# Reading an antibody interface on a DUF1636 protein

The target is a DUF1636 domain-containing protein from Rhodobacterales, and the binder is an antibody Fv. All structures and binding effects described here come from computational prediction, not from experiment.

Target sequence: MSPAVVLHLCSTCDPSGFSGARDGLQAALSSAGIDAAVVAQPCMNACAAPVSLALQGAGRATYFFGGIDPEADLADIVATVKCYLASPEGWIEDATACGRLRHCLKGRIPALPRG

Starting design: VH: EVQLQESGPSLVKPSQTLSLTCSVTGDSVAFGAWSWIRKFPGNKLEYMGYIRFDGETDYHPSLKSRISITRDTSKNQYYLQLNSVTTEDTATYYCARYSFEYWGQGTSVTVSS VL: DIVLTQSPATLSVTPGDSVSLSCRASQSVDVFLHWYQQKSHESPRLLIKYVPHRLSGIPSRFSGSGSGTDFTLSINSVETEDFGMYFCQQLLASPLTFGGGTKLEIK

Predicted starting complex, target first:
């Protein structure tokens, strides 16, 4: 069904590098046993802080990052996804394990209230 | 297709500075991370460092005092400068995108009097 | 630095043999390990990206396994074009490090 988390990787910030970055990130997430999908997300004014990445999951918070290098930061992205999935409603309280991504945070929105 | 090509001198004298250029086509050095790796005689590989899209660098600690990696986005090139070389810097030098899927063909550098 | 120890240093085989190459890390690198092939006078060729994922275009006789500290590259039915050097590389911690290599040569 739907993956536990969707990673929205900007497809327009670095068009020539996107396919390689997406494939590598998906491979690393799959190797780590994480139920995740990396999907293309057209850039909406993210070019000032390329590359942008967002995390989204049902019943979980939404995170927005900028200034990501999806290849060099790959281990930190995987660690961040692990923290996100392990955190209640996706709200990461302690971002130490997220490495460089904790410095790339642009914003986050709490999960929608449960009905 | 991404292609990388190293260029520079094949012979450098001890105490001089080794300067190499990596020319990139099919991708932009303004994005991602771009690295230098060397292979010593005896087939030992050493990761030397990279330059990231925002100009930040990360260097192998053993080289930190004498290495510099820079780039010129208008020429789509990035560079290695290694100061105060010794014969122990004799190696084949490779440039590679950080993904390590794309490598240059390598350039052999001998440090000798 | 994370040290990667490859064994054996040299492996002599006849085409058609199946082989396993070992890479052991001094501390866990999770799945952040690559395998490369390097033939004489060529640049390294990435085979396995983040164990066990084989890159597109790499023959299915190559497979990677393991996680944490103990990793294996297996080659089922070695072909004549497979002879050369094989390296592992960890990508978890800076500085990135390579193993010392295993030479696969014809018996």
């Amino acid at each position: 069904m739907s993956p536990a988390v969707v990673l929205h990787l900007c497809s327009t910030c670095d068009p020539s590098g996107f396919s390689g970055a997406r494939d590598g990130l998906q491979a690393a997430l799959s190797s780590a046993g994480i139920d995740a999908a990396v999907v293309a997300q057209p850039c909406m004014n993210a070019c000032a802080a390329p590359v942008s990445l967002a995390l989204q999951g049902a019943g979980r918070a939404t995170y927005f990052f900028g200034g990501i290098d999806p290849e060099a930061d790959l281990a930190d992205i995987v660690a961040t996804v692990k923290c996100y999935l392990a955190s209640p409603e996706g709200w990461i309280e302690d971002a130490t394990a997220c490495g460089r991504l904790r410095h790339c945070l642009k914003g986050r929105i709490p999960a929608l209230p449960r009905g | 297709e991404v292609q990388l090509q190293e260029s520079g001198p094949s012979l450098v004298k001890p105490s001089q500075t080794l300067s190499l250029t990596c020319s990139v086509t099919g991708d932009s050095v303004a994005f991602g991370a771009w690295s230098w790796i060397r292979k010593f005689p005896g087939n030992k590989l050493e990761y030397m460092g990279y330059i990231r899209f925002d100009g930040e660098t990360d260097y192998h600690p053993s080289l930190k005092s004498r290495i510099s990696i820079t780039r010129d986005t208008s020429k789509n090139q990035y560079y290695l400068q290694l100061n105060s070389v010794t014969t122990e810097d004799t190696a084949t030098y490779y440039c590679a995108r950080y993904s390590f899927e794309y490598w240059g063909q390598g350039t052999s550098v001998t440090v000798s009097s | 630095d994370i040290v990667l120890t490859q064994s054996p240093a040299t492996l002599s085989v006849t085409p058609g043999d199946s082989v396993s190459l070992s890479c052991r890390a001094s501390q866990s690198v999770d799945v952040f390990l690559h395998w490369y092939q390097q033939k004489s006078h060529e640049s390294p060729r990435l085979l396995i990206k983040y164990v066990p994922h084989r890159l597109s275009g790499i023959p299915s006789r190559f497979s990677g396994s393991g996680s944490g500290t103990d990793f294996t590259l297996s080659i089922n039915s070695v072909e004549t074009e497979d002879f050369g050097m094989y390296f592992c590389q960890q990508l978890l911690a800076s500085p990135l490090t390579f193993g010392g290599g295993t030479k696969l040569e014809i018996k």

Numbering is sequential along each chain. Binder residues are labelled heavy or light.

The heavy chain sits mainly on target loops. Heavy Phe31 rests on Cys13, Asp14 and Pro50, while heavy Arg52 and Phe53 cover the stretch from Gly67 to Asp69. In CDR-H3, heavy Arg97 forms salt bridges with the target's Asp14 and Glu71, and heavy Tyr98 and Ser99 also lie against Glu71.

The light chain sits on helices. Light Val31, Phe32, Tyr50, Pro52 and His53 cover a largely nonpolar target surface made of Ala27, Ala28, Ser31, Leu74, Ala75 and Val78. Light Asp30 pairs with the target's Lys82.

Each candidate is built from the incumbent, the best design so far, and compared with it.

## 1. Light Y50W

Light Tyr50, in CDR-L2, packs against the target's Ala28 and Leu74 and makes a backbone hydrogen bond with Ser31. Substituting tryptophan brings a large predicted loss. No reliable pose emerges, so the new contacts are unknown. The site may fit tyrosine too closely to admit a double ring.

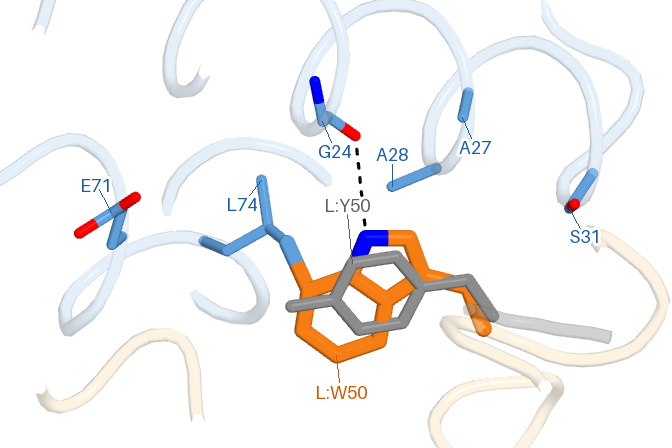
Light Y50W near Gly24, Ala27, Ala28, Ser31, Glu71 and Leu74, with the old side chain gray, the new one orange and target residues blue. The close-ups each come from a single predicted structure, whose polar contacts are dashed; the discussion ignores those that don't recur across predictions.

## 2. Light Y50N

Asparagine replaces the same tyrosine over the target's Ala28 and Leu74. This candidate comes out far behind in the prediction, with no dependable placement. A short polar amide probably cannot cover the nonpolar surface as the ring does.

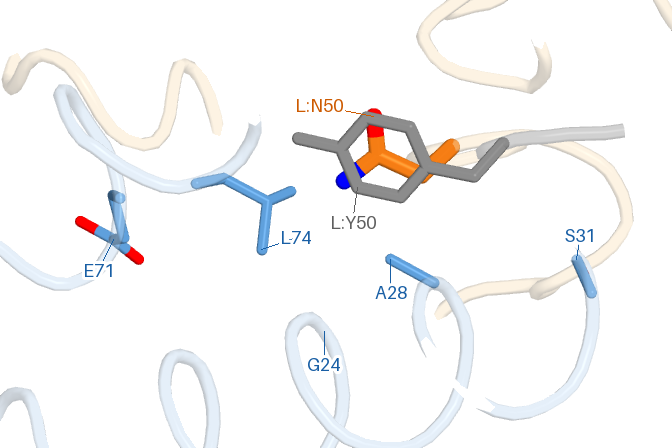
Light Y50N with target residues Gly24, Ala28, Ser31, Glu71 and Leu74.

## 3. Heavy G26I/S99D

Heavy Gly26, in CDR-H1, only grazes the target's Ser16, while heavy Ser99 lies against Glu71. The pair of substitutions is expected to reduce affinity sharply, and the pose becomes uncertain. Repulsion between the new aspartate and Glu71 is plausible, but the two changes cannot be separated here.

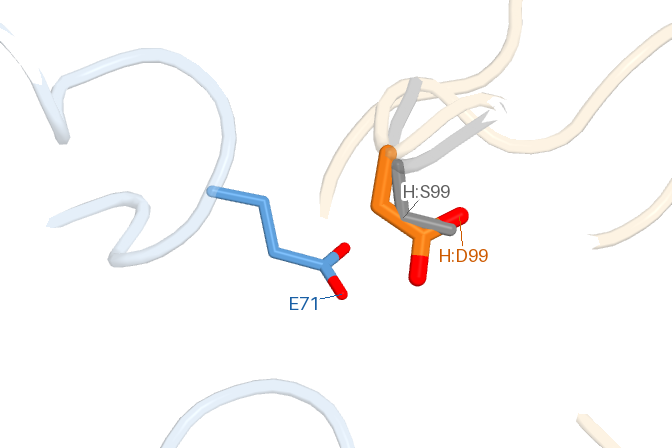
Heavy S99D beside the target's Glu71, with the variant laid onto the earlier design's pose.

## 4. Light Y50L

Leucine takes the place of light Tyr50 against the target's Ala28 and Leu74. It is predicted to bind much more weakly and yields no trustworthy pose. Since larger, polar and aliphatic replacements all fall behind, the site seems to need tyrosine's particular size and shape, beyond mere hydrophobicity.

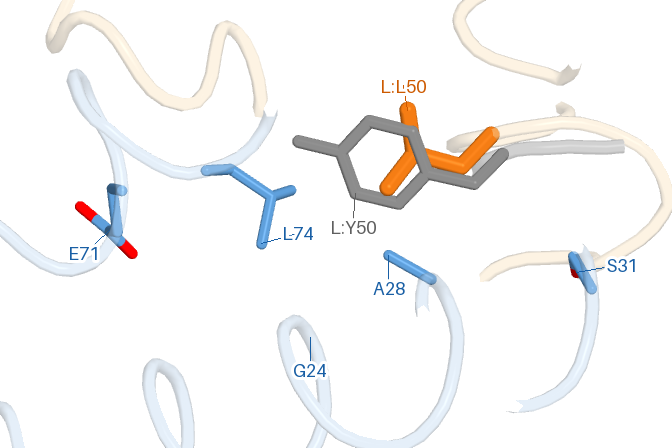
Light Y50L with target residues Gly24, Ala28, Ser31, Glu71 and Leu74.

## 5. Heavy G26N/light H53V

Heavy Gly26 brushes the target's Ser16, and light His53, in CDR-L2, rests on Ala27. Together the substitutions are predicted to impair binding severely, leaving the complex without a settled arrangement. Valine may be too short to reproduce the histidine's contact, though the asparagine could also be responsible.

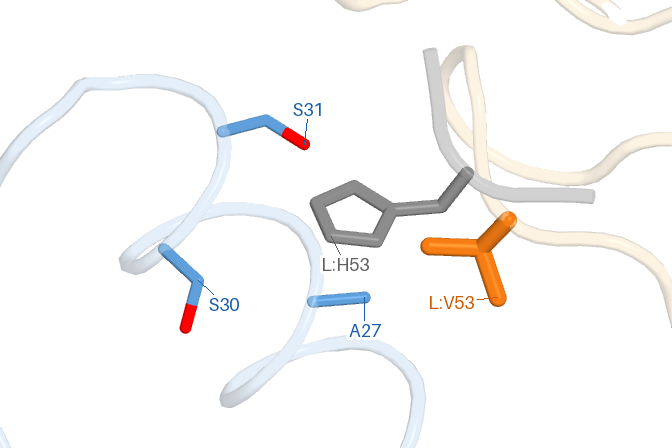
Light H53V with target residues Ala27, Ser30 and Ser31.

## 6. Heavy Y98R/light Y50N

Heavy Tyr98 packs against the target's Glu71 and Ala72, and light Tyr50 against Ala28 and Leu74. Replacing both rings gives a large predicted loss and no reliable pose. Light Y50N is already very costly alone, so this candidate says little about the arginine.

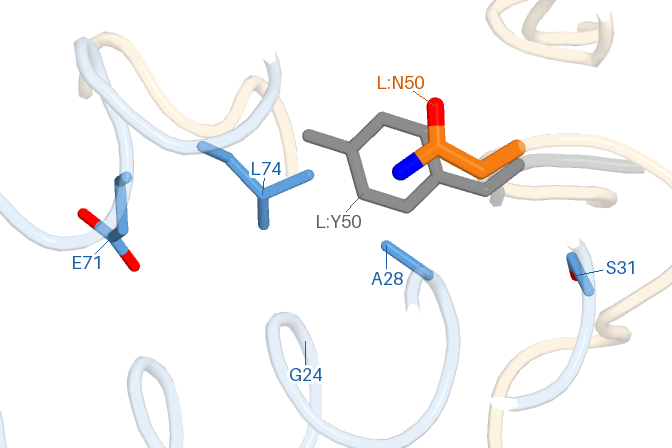
Light Y50N laid onto the earlier design's pose, with target residues Gly24, Ala28, Ser31, Glu71 and Leu74.

## 7. Light F32G

Light Phe32, in CDR-L1, covers the target's Leu74, Ala75 and Val78. With glycine there, the design falls far behind in the prediction and cannot be placed with confidence. Removing the ring likely uncovers a hydrophobic patch, and glycine may also loosen the loop.

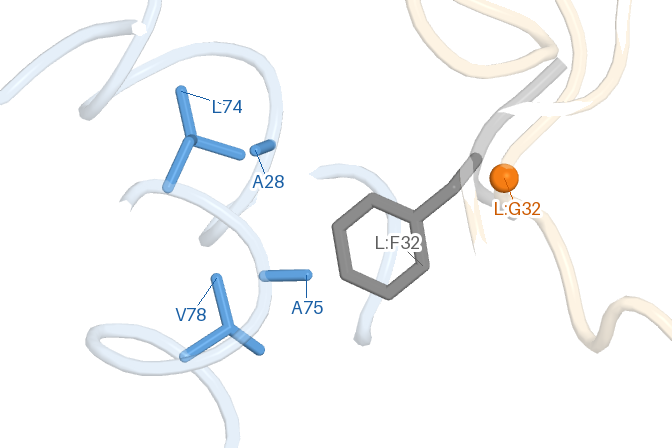
Light F32G laid onto the earlier design's pose, with target residues Ala28, Leu74, Ala75 and Val78.

## 8. Light V31G

Light Val31 sits against the target's Ser31. Glycine is expected to reduce affinity greatly, and the pose is again unresolved. That is a steep price for a modest contact, suggesting that valine also helps shape CDR-L1 around its neighbours, light Asp30 and Phe32.

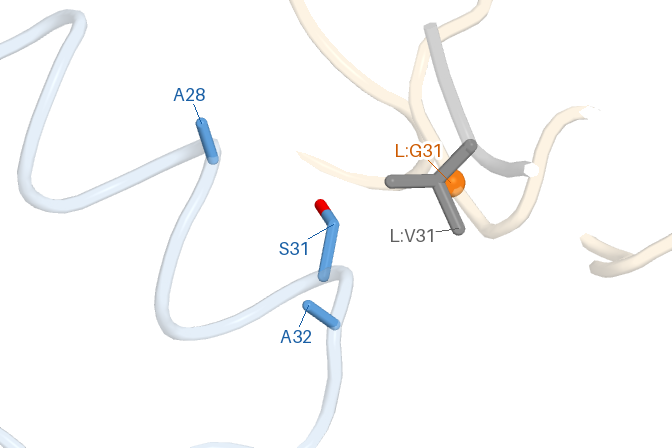
Light V31G with target residues Ala28, Ser31 and Ala32.

## 9. Heavy G26L

Heavy Gly26, in marginal contact with the target's Ser16, becomes leucine. Predicted binding is essentially unchanged, and the incumbent stays. Leucine also just skims Ser16, so the added bulk apparently finds little to grip. This tolerance hints that the partner substitutions caused the losses in candidates 3 and 5, although isoleucine and asparagine are never tested here alone.

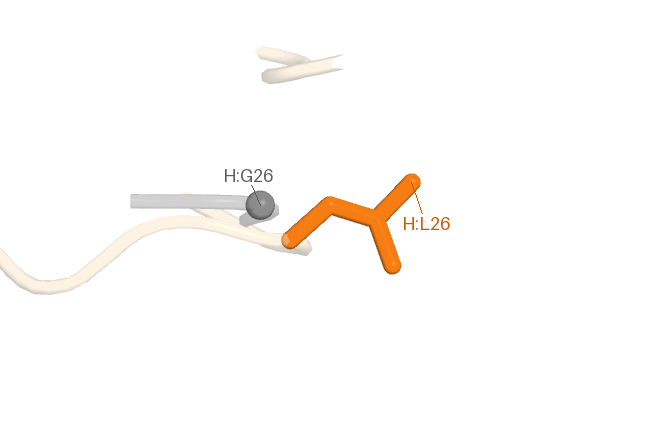
Heavy G26L, with no target residue close enough to be drawn.

## 10. Heavy Y98R

Arginine replaces heavy Tyr98, over the target's Glu71 and Ala72, this time as the only change. The candidate is predicted to bind far more weakly and has no dependable pose. A positive charge near glutamate looks attractive, but the ring's packing probably matters more, and heavy Arg97 already pairs with that glutamate.

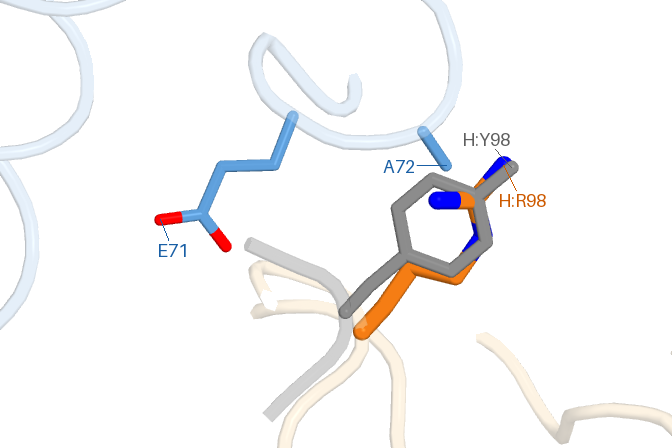
Heavy Y98R with target residues Glu71 and Ala72.

## 11. Heavy E101R

Heavy Glu101, in CDR-H3, has no consistent contact with the target. Reversing its charge is predicted to improve binding, and the candidate becomes the incumbent. The arginine makes no stable contact in this model either, though light Tyr50 now also packs against the target's Gly24. One possible reason is electrostatic: this face of the target carries Asp14, Asp23 and Glu71, which would favor a positive residue over a negative one even at a distance.

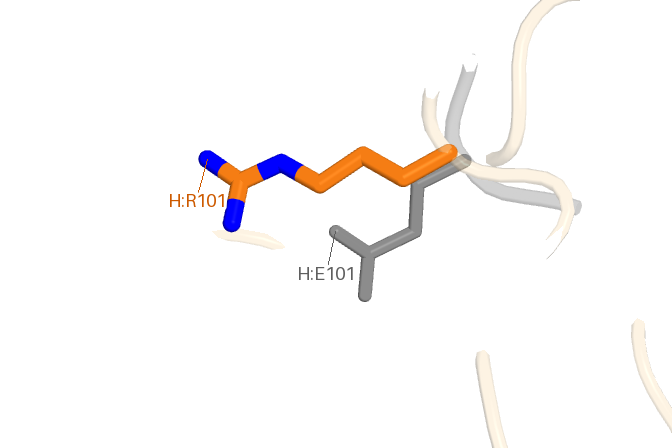
Heavy E101R, with no target residue near enough to be drawn.

## 12. Light P52S

In the incumbent, light Pro52 in CDR-L2 makes only glancing contact with the target's Ser31. Serine brings a large predicted gain and is carried forward with heavy E101R.

The serine itself hardly meets Ser31, but its surroundings shift. Light Val31 gains packing with the target's Ala32, and light Tyr50 with Ala27, while light Val51 loses its backbone hydrogen bond with Ser31. Removing proline's backbone constraint may let the light chain settle more closely on the helix.

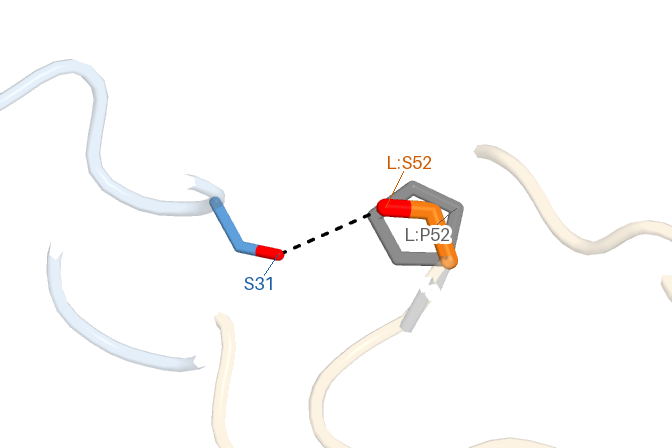
Light P52S beside the target's Ser31.

## 13. Heavy F31Y

Heavy Phe31, in CDR-H1, rests on the target's Asp14 in the current model. Tyrosine comes out level in the prediction and is not kept. It packs against the same aspartate, and its hydroxyl appears to add nothing useful.

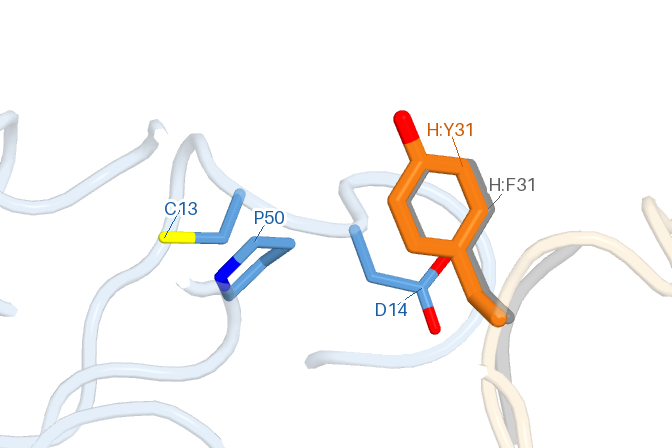
Heavy F31Y with target residues Cys13, Asp14 and Pro50.

## 14. Heavy V29T/light L55E

Neither heavy Val29, in CDR-H1, nor light Leu55, in CDR-L2, touches the target consistently. The two substitutions together are expected to enhance affinity, and both join the incumbent.

The threonine still has no steady contact, and the glutamate lies near the target's Asp23, a normally unfavorable pairing of like charges. The contacts do not explain the gain, and neither substitution can be credited alone.

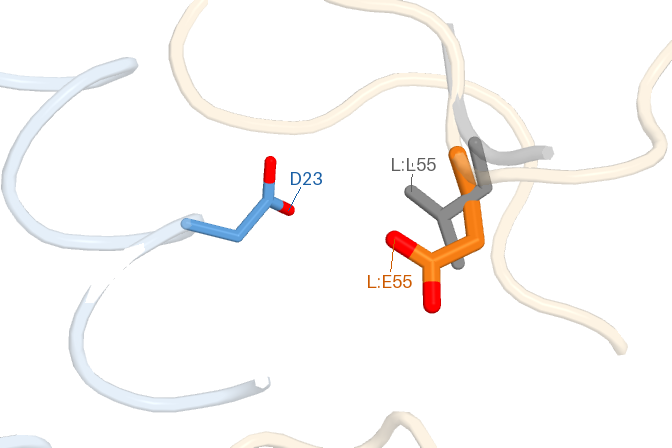
Light L55E near the target's Asp23.

## 15. Heavy F31R

In this incumbent, heavy Phe31 packs against the target's Cys13, Asp14 and Pro50. Arginine leaves predicted affinity about the same and is not adopted. It keeps the packing with Asp14 and Pro50 and hydrogen-bonds to the backbone of Cys13. Taken with the tyrosine result, this suggests that several large side chains can cover this spot about equally well.

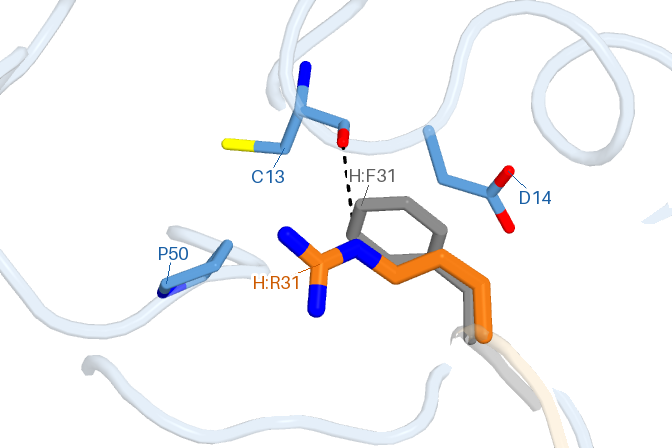
Heavy F31R with target residues Cys13, Asp14 and Pro50.

## 16. Heavy R52G

Heavy Arg52, in CDR-H2, packs against the target's Asp69 and Arg100, despite sharing a positive charge with the latter. Glycine is predicted to impair binding severely, so the incumbent stands. The position no longer holds any steady contact. The long side chain's packing, perhaps aided by attraction to Asp69, seems to outweigh any repulsion from Arg100.

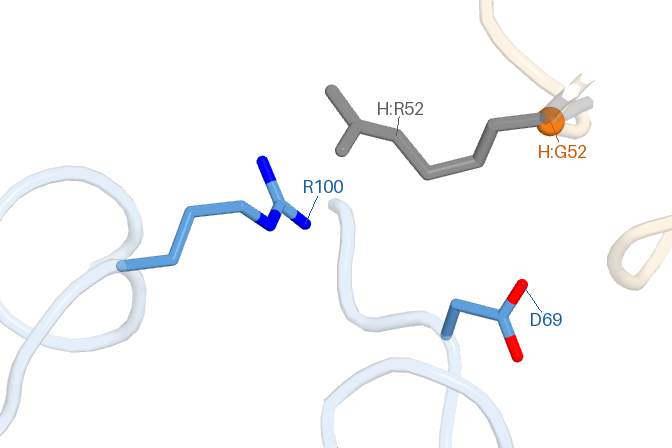
Heavy R52G with target residues Asp69 and Arg100.

## The final design

The best design carries heavy V29T/E101R and light P52S/L55E. It comes out far ahead of the start in the prediction, with a confidently modelled interface.

Final sequence: VH: EVQLQESGPSLVKPSQTLSLTCSVTGDSTAFGAWSWIRKFPGNKLEYMGYIRFDGETDYHPSLKSRISITRDTSKNQYYLQLNSVTTEDTATYYCARYSFRYWGQGTSVTVSS VL: DIVLTQSPATLSVTPGDSVSLSCRASQSVDVFLHWYQQKSHESPRLLIKYVSHRESGIPSRFSGSGSGTDFTLSINSVETEDFGMYFCQQLLASPLTFGGGTKLEIK

In this model, heavy Arg101 does reach the target, packing against Gly20 and forming salt bridges with Asp23 and Glu71. Light Lys49, a framework residue, also pairs with Asp23, which may offset the nearby light Glu55. Light Tyr50 spans the target's Gly24, Ala27, Ala28 and Leu74, and light His53 hydrogen-bonds to Ser31.

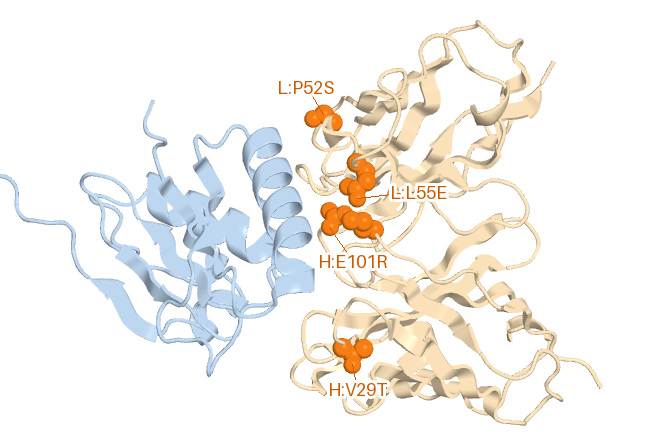
The final complex, with the target pale blue, the binder pale orange and side chains that differ from the start as orange spheres.

## What this target wants from a binder

On the target's helices, the predictions favor close nonpolar packing: tyrosine at light 50, phenylalanine at light 32 and valine at light 31. They prefer serine to proline at light 52, apparently because its neighbours then fit better. Histidine is the cautious choice at light 53, although its replacement is tested only in a pair.

On the loops and acidic residues, they favor tyrosine at heavy 98 and arginine at heavy 52 and 101, with heavy Arg97 bridging the target's Asp14 and Glu71 in both the starting and final models. Heavy 31 accepts phenylalanine, tyrosine or arginine, and heavy 26 accepts glycine or leucine. Heavy Thr29 and light Glu55 are supported only together.

The predictions argue against trimming contact residues to glycine, replacing light Tyr50, or trading the ring of heavy Tyr98 for a positive charge. Less certainly, they disfavor an acidic residue at heavy 99, beside the target's Glu71. Every predicted gain comes from positions that had little or no target contact when changed, so the favored approach is to preserve the packed core and adjust its edges.